# Substitutions in a minibinder against a UbiC transcription regulator-associated domain

Target sequence: MYARLEESGRRVASFAEKVGSRMPTPEEASRLQLGQGVTVLTVARVAYAQDGTPLEVNDMVLPADRCELTYEWTAD

Starting binder sequence: ERRITETLPPGGEKKVVVIDGDDYIIVELYFDGNILIITVEIDLVEEGLLQKNTFFFMVDLNSREEVTVTVRWQGEPVIIRVIHEPLN

Predicted structure:
Amino acid sequence: MYARLEESGRRVASFAEKVGSRMPTPEEASRLQLGQGVTVLTVARVAYAQDGTPLEVNDMVLPADRCELTYEWTAD
Amino acid sequence: ERRITETLPPGGEKKVVVIDGDDYIIVELYFDGNILIITVEIDLVEEGLLQKNTFFFMVDLNSREEVTVTVRWQGEPVIIRVIHEPLN
């Protein structure tokens, strides 16, 4: 699921993404039904317009015992 | 489909929270002079992870009496209509 910003004439020009890890908050542990001691991966992504204006922030919290992040690029 | 109507006085601010199952949508509105700042936060649990999306809109009300902002969530629109009316 994602929101569509480009329908309003606002175009994403760039992204910035930060990946981290930590212990979950009590709310996160409850909502994700995490066992004791299970850490989380955090992904924070900001989408920017061409003029640098932030358009969207996407924050994800993933259970580290069941999820991993995969990134693929084409080498030129 | 769910409709919620709120009134925001000039210079004021408001936060609207909508809950749909395990997900919720938070809409914050406030003025910065004649510019209306709209943030839309969609907080959900999807396939075993938490995802929060925050969208930012800035609307200059000097040139408009009505503005519609649409954010799509899982193919469904979340529609925010802003109608600028005098309050007495």

The target was a UbiC transcription regulator-associated domain-containing protein from Pseudonocardiaceae, possibly a single domain of it, and the binder had 88 residues. Nothing was tested at the bench: all structures and binding outcomes were computed.

In the starting model, the binder's fifth strand paired with a target strand, with backbone hydrogen bonds from binder Leu50, Lys52, Thr54 and Phe56 to target Val61, Asp59, Val57 and Leu55, respectively. At one end, binder Val45 and Leu50 rested against Arg31 and Leu32 of a target helix, and binder Asp43 formed a salt bridge with that arginine. Each design was made from, and compared with, the best one so far, called the parent.

## Design 1

Changing leucine 49 to phenylalanine left predicted binding about the same. Both side chains lay against target Leu62 from the pairing strand, and binder Phe57 picked up a contact with target Leu5. The position appeared to tolerate either hydrophobic group, and the parent was kept.

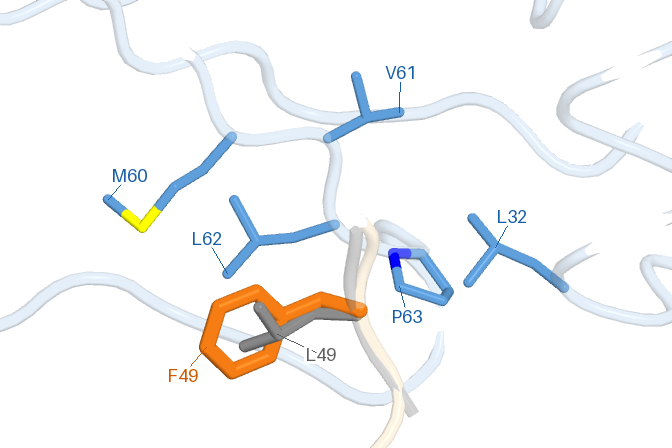
Leucine 49 to phenylalanine near target Met60, Val61 and Leu62, with the old side chain gray, the new one orange and target residues blue. Each close-up shows one of several predicted models, with close polar atoms joined by dashes; the description keeps to bonds found in a majority of the models.

## Design 2

Valine 45 to tyrosine, leucine 50 to glutamine and glutamine 51 to tryptophan together gave a much poorer predicted binder. It could not be placed reliably on the target. In the parent, binder Val45 and Leu50 had covered target Arg31 and Leu32, while binder Gln51 lay on target Met60. Added bulk or lost hydrophobic surface could have been responsible.

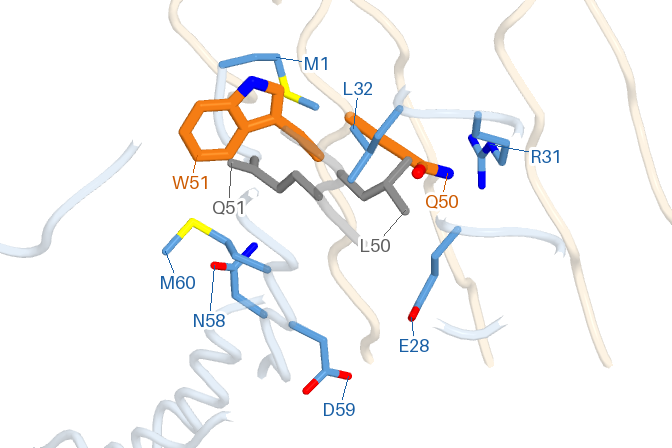
Leucine 50 to glutamine and glutamine 51 to tryptophan, overlaid on the parent's pose near target Arg31, Leu32 and Met60.

## Design 3

With tyrosine 24 to asparagine, predicted affinity was essentially unchanged. Neither side chain, on the binder's third strand, held a consistent target contact. A few interactions elsewhere lapsed at no evident cost, including the backbone hydrogen bond from binder Asp22 to target Arg31. Tyrosine stayed.

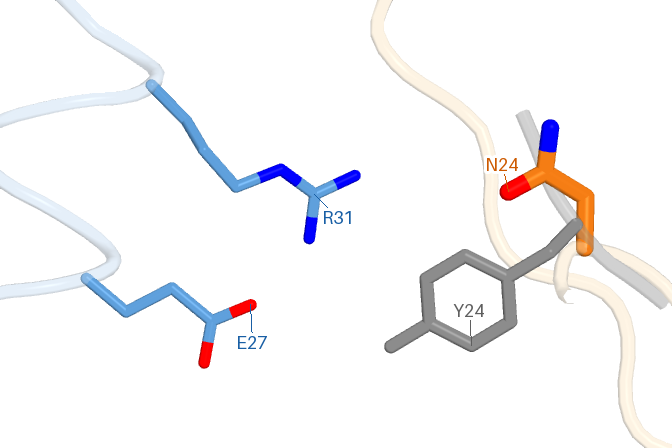
Tyrosine 24 to asparagine, with target Glu27 and Arg31.

## Design 4

Glutamate 46 to lysine, glutamine 51 to glutamate and lysine 52 to glutamine weakened predicted binding. The resulting pose was uncertain. Binder Glu46, in a loop, had made no stable contact, but Gln51 and Lys52 had met target Met60 and Asp59. The pairing strand became more negative opposite an acidic stretch of the target, a possible but unisolated cause.

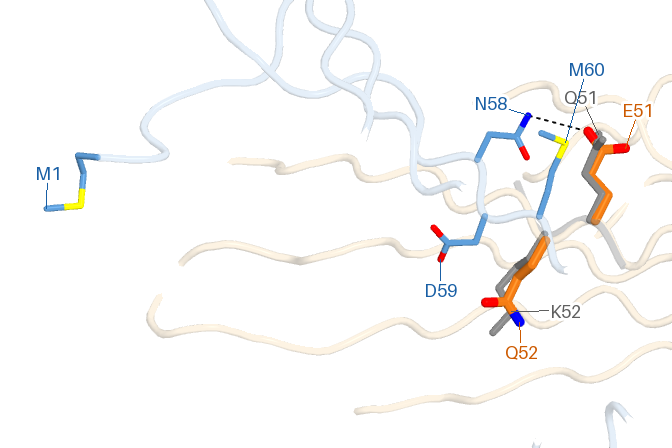
Glutamine 51 to glutamate and lysine 52 to glutamine, near target Asn58, Asp59 and Met60.

## Design 5

Leucine 50 to phenylalanine alone produced a poorer predicted binder. No dependable pose emerged. Leucine had fitted among target Arg31, Leu32 and Val61, where helix meets strand. Since phenylalanine is also hydrophobic, the loss suggested that shape mattered and that a rigid ring fitted this space badly.

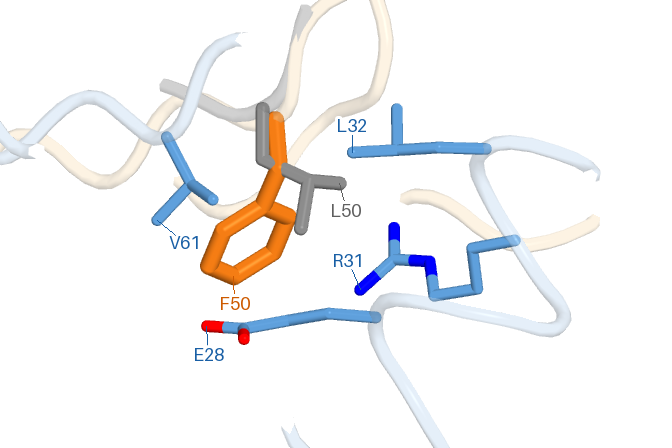
Leucine 50 to phenylalanine among target Glu28, Arg31, Leu32 and Val61.

## Design 6

Predicted affinity increased with threonine 68 to valine. On the binder's sixth strand, threonine had made no lasting target contact, whereas valine grazed target Arg4 and Leu5. Binder Val69 also settled against target Leu5, and binder Lys52 against target Asp59. Swapping a hydroxyl for a methyl preserves the branched shape that strands favor and may have suited the nearby leucine. This design became the parent.

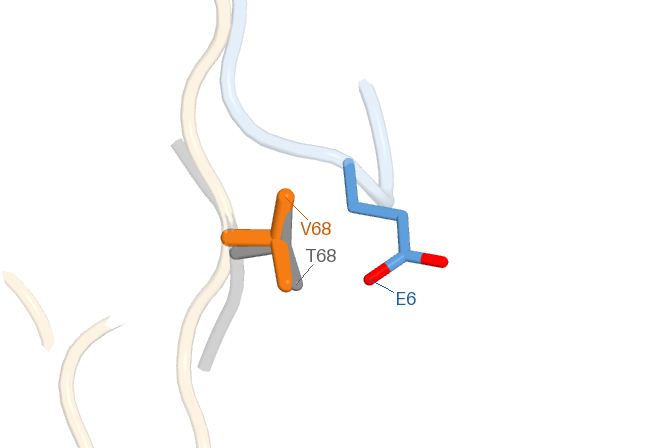
Threonine 68 to valine, with target Glu6.

## Design 7

Valine 40 to alanine made predicted binding weaker. Neither residue engaged the target from the binder's fourth strand. Binder Asp23 gained a salt bridge with target Arg31, while binder Leu50 lost that arginine and binder Phe56 lost target Val57. The smaller side chain may have loosened the fold supporting the pairing strand.

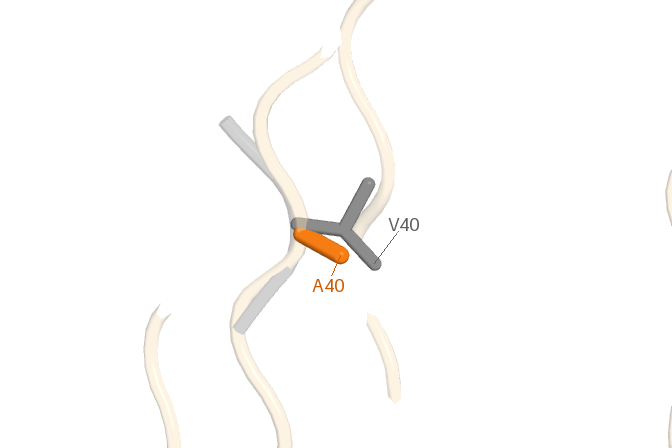
Valine 40 to alanine, with no target residue close enough to be drawn.

## Design 8

Asparagine 34 to aspartate, threonine 39 to isoleucine and phenylalanine 55 to arginine yielded a better predicted binder. Binder positions 34 and 39 stayed clear of the interface. Arg55 lay against target Glu56 as the phenylalanine had; its charge plausibly suited that acid, although no salt bridge appeared. Binder Asp22 and Asp23 gained contacts with target Arg31, but they had also done so in design 7. No single substitution could be credited, and all three passed into the new parent.

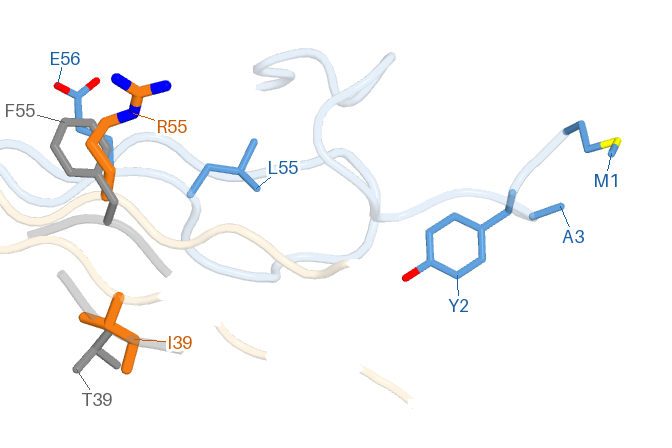
Phenylalanine 55 to arginine and threonine 39 to isoleucine, with target Tyr2, Leu55 and Glu56.

## Design 9

Predicted affinity decreased after valine 45 to phenylalanine. In this binder loop, valine had touched both target Arg31 and Leu32, but the ring reached only Leu32. Binder Asn53 also lost its hydrogen bond to target Asn58. A new salt bridge between binder Arg55 and target Glu56 did not compensate, suggesting that the loop preferred a compact residue.

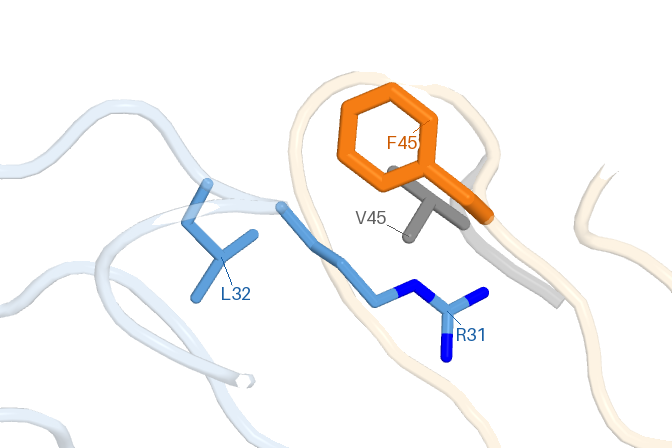
Valine 45 to phenylalanine beside target Arg31 and Leu32.

## Design 10

Combining leucine 50 to lysine, glutamine 51 to valine and lysine 52 to arginine made predicted binding far weaker. The binder's position was left unresolved. Lysine would put a positive charge beside target Arg31, in the space leucine had filled, and valine could not reproduce the side-chain hydrogen bonding available to binder Gln51 at target Asn58. Either might have contributed.

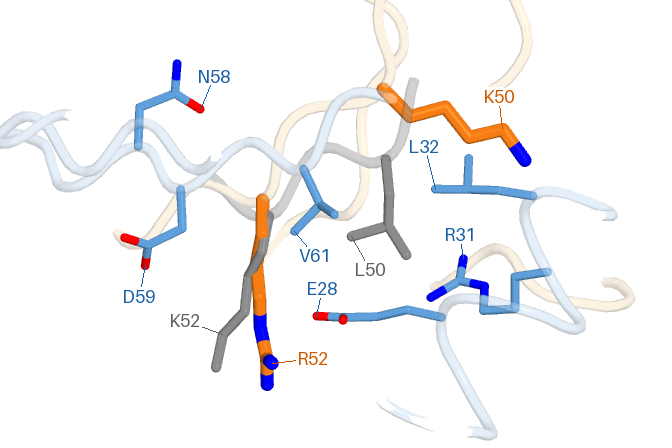
Leucine 50 to lysine and lysine 52 to arginine, superimposed on the parent's pose near target Arg31, Asp59 and Val61.

## Design 11

Leucine 49 to tyrosine, leucine 50 to glutamine and arginine 55 to glycine sharply decreased predicted affinity. Again there was no trustworthy pose. The original residues had contacted target Leu62, the helix-strand junction and Glu56, respectively. Loss of binder Leu50 was a likely contributor, given design 5, though a flexible glycine could also have destabilized the strand.

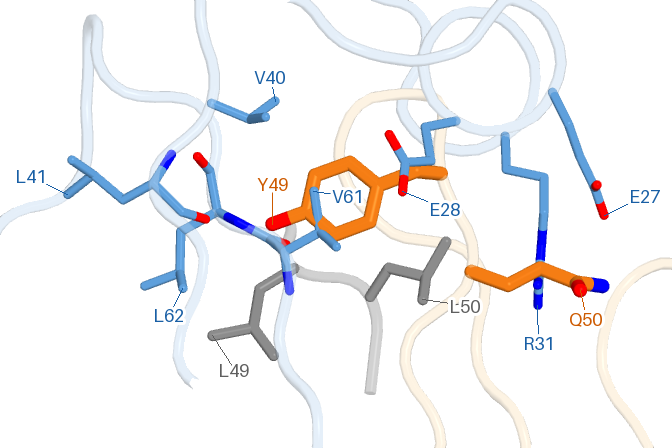
Leucine 50 to glutamine and leucine 49 to tyrosine, laid over the parent's pose near target Arg31, Val61 and Leu62.

## Design 12

Leucine 44 to isoleucine gave a far poorer predicted binder. Leucine, on the fourth strand, had only brushed target Arg31, and isoleucine made no consistent contact. Binder Asp22 and Asp23 lost interactions with that arginine, and binder Val45 left target Leu32, while binder Val67 gained target Leu5. Moving the side-chain branch may have disturbed local packing, but the contacts hardly explained so large a loss.

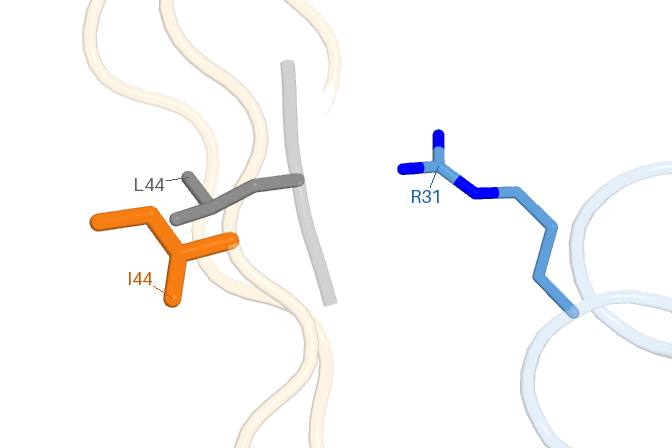
Leucine 44 to isoleucine near target Arg31.

## Design 13

Predicted binding was weaker with aspartate 43 to lysine, arginine 55 to methionine and methionine 58 to glycine. The pose shifted. Binder Lys43 traded the salt bridge with target Arg31 for one with target Glu27, while remaining near the like-charged arginine. Binder Met55 touched target Ala3 and Glu56, and binder Gly58 gave up target Thr53 and only skimmed target Arg10. Repulsion from Arg31 was one plausible cause.

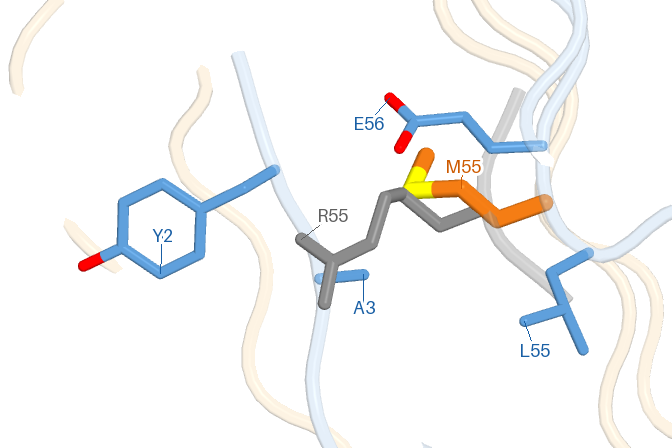
Arginine 55 to methionine, with target Tyr2, Ala3, Leu55 and Glu56.

## Design 14

Leucine 44 to phenylalanine decreased predicted affinity. Like leucine, the ring made only glancing contact with target Arg31, but binder Gln51 and Asn53 lost interactions with target Asn58. Together with design 12, this suggested that leucine's particular shape helped position the surrounding binder residues.

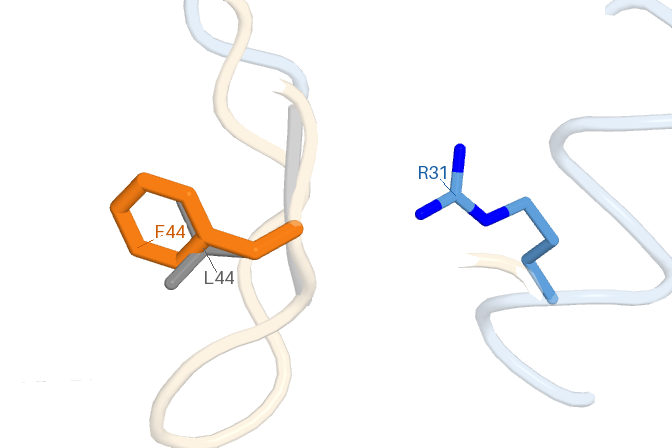
Leucine 44 to phenylalanine near target Arg31.

## Design 15

With methionine 58 to aspartate, predicted binding was much stronger. At the far end of the pairing strand, methionine had rested on target Thr53; aspartate instead formed a salt bridge with target Arg10. The pose shifted, and the binder's loops changed partners. Binder Asp22 and Asp23 released target Arg31, binder Asp22 and Val45 reached target Gln33, and Val45 gained a backbone hydrogen bond to target Arg66. The new charge pair probably anchored this arrangement, and the design became the parent.

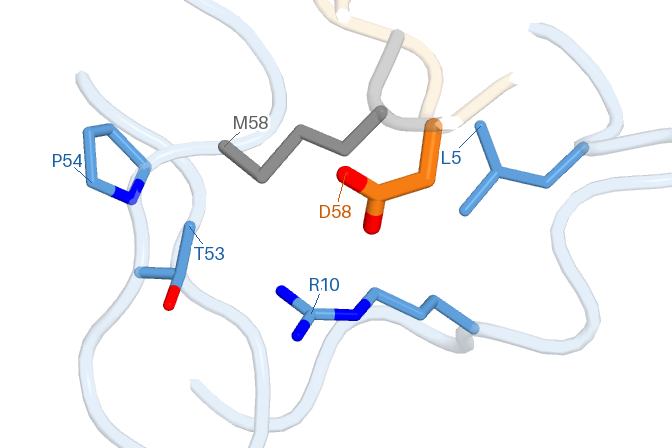
Methionine 58 to aspartate, with target Leu5, Arg10, Thr53 and Pro54.

## Design 16

Glutamate 65 to lysine greatly decreased predicted affinity. Glutamate, on the sixth strand, had no regular target partner, whereas lysine hydrogen-bonded to target Ser8. However, binder Val45 and Glu46 lost their backbone hydrogen bonds to target Arg66. The charge reversal may have been unfavorable near the target's N-terminal arginines, although no direct repulsion was seen.

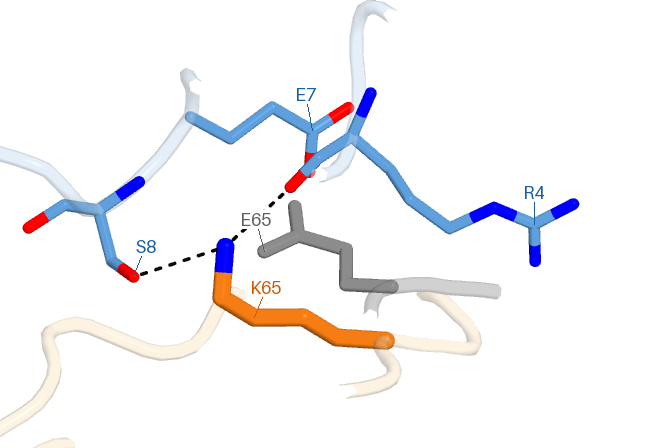
Glutamate 65 to lysine near target Arg4, Glu7 and Ser8.

## Design 17

Aspartate 22 to glutamate, aspartate 43 to glutamine and glutamate 66 to glutamine made a much poorer predicted binder. The pose moved. Binder Glu22 left target Gln33 for a salt bridge with target Arg31, while binder Gln43 lost its own bridge to that arginine. Binder Gln66 lightly touched target Tyr2, Ala3 and Arg4. Binder Val45 returned to target Arg31 and Leu32, and the hydrogen bonds to target Arg66 disappeared. Losing the parent's loop arrangement may have mattered, but the substitutions were not separated.

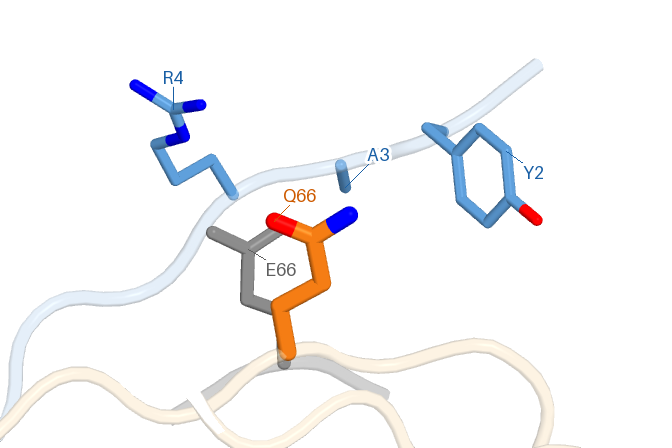
Glutamate 66 to glutamine near target Tyr2, Ala3 and Arg4, with the parent overlaid on the new pose.

## The best design

Design 15 was the best overall, a far better predicted binder than the start, with a confidently modelled interface. It carried asparagine 34 to aspartate, threonine 39 to isoleucine, phenylalanine 55 to arginine, methionine 58 to aspartate and threonine 68 to valine.

Final binder sequence: ERRITETLPPGGEKKVVVIDGDDYIIVELYFDGDILIIIVEIDLVEEGLLQKNTRFFDVDLNSREEVVVTVRWQGEPVIIRVIHEPLN

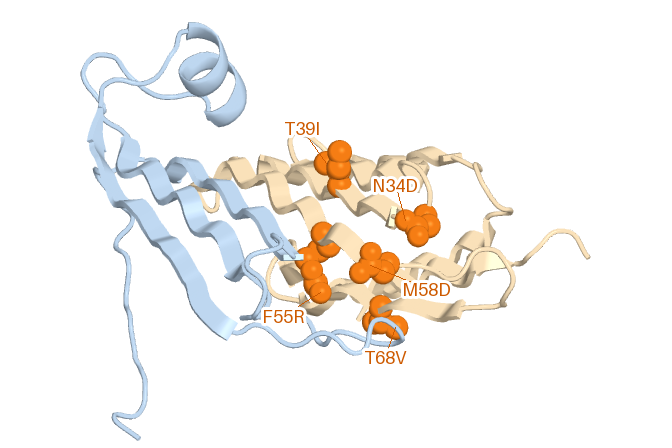
The whole final complex, with the target pale blue, the binder pale orange and side chains that differ from the start as orange spheres.

## What the target wants from a binder

The predictions favored a binder strand paired along target Leu55 to Val61 and secured at both ends. At one end, binder position 50 wanted leucine against target Leu32 and Val61, with Asp43 nearby to meet target Arg31. At the other, aspartate at binder position 58, facing target Arg10, gave the largest gain. Between them, binder Gln51 and Asn53 supplied polar partners for target Asn58, and binder Phe56 covered target Leu55. Either leucine or phenylalanine served at binder position 49.

Around that strand, the models preferred compact Val45, whose backbone reached target Arg66, along with Val40, Leu44, Glu65 and Val68 in the binder. They disfavored aromatic rings at binder positions 44, 45 and 50, isoleucine at 44, alanine at 40 and lysine at 65. Polar or charged residues at binder position 50 and loss of the acid at 43 also accompanied weaker predicted binding, though only in combination with other substitutions.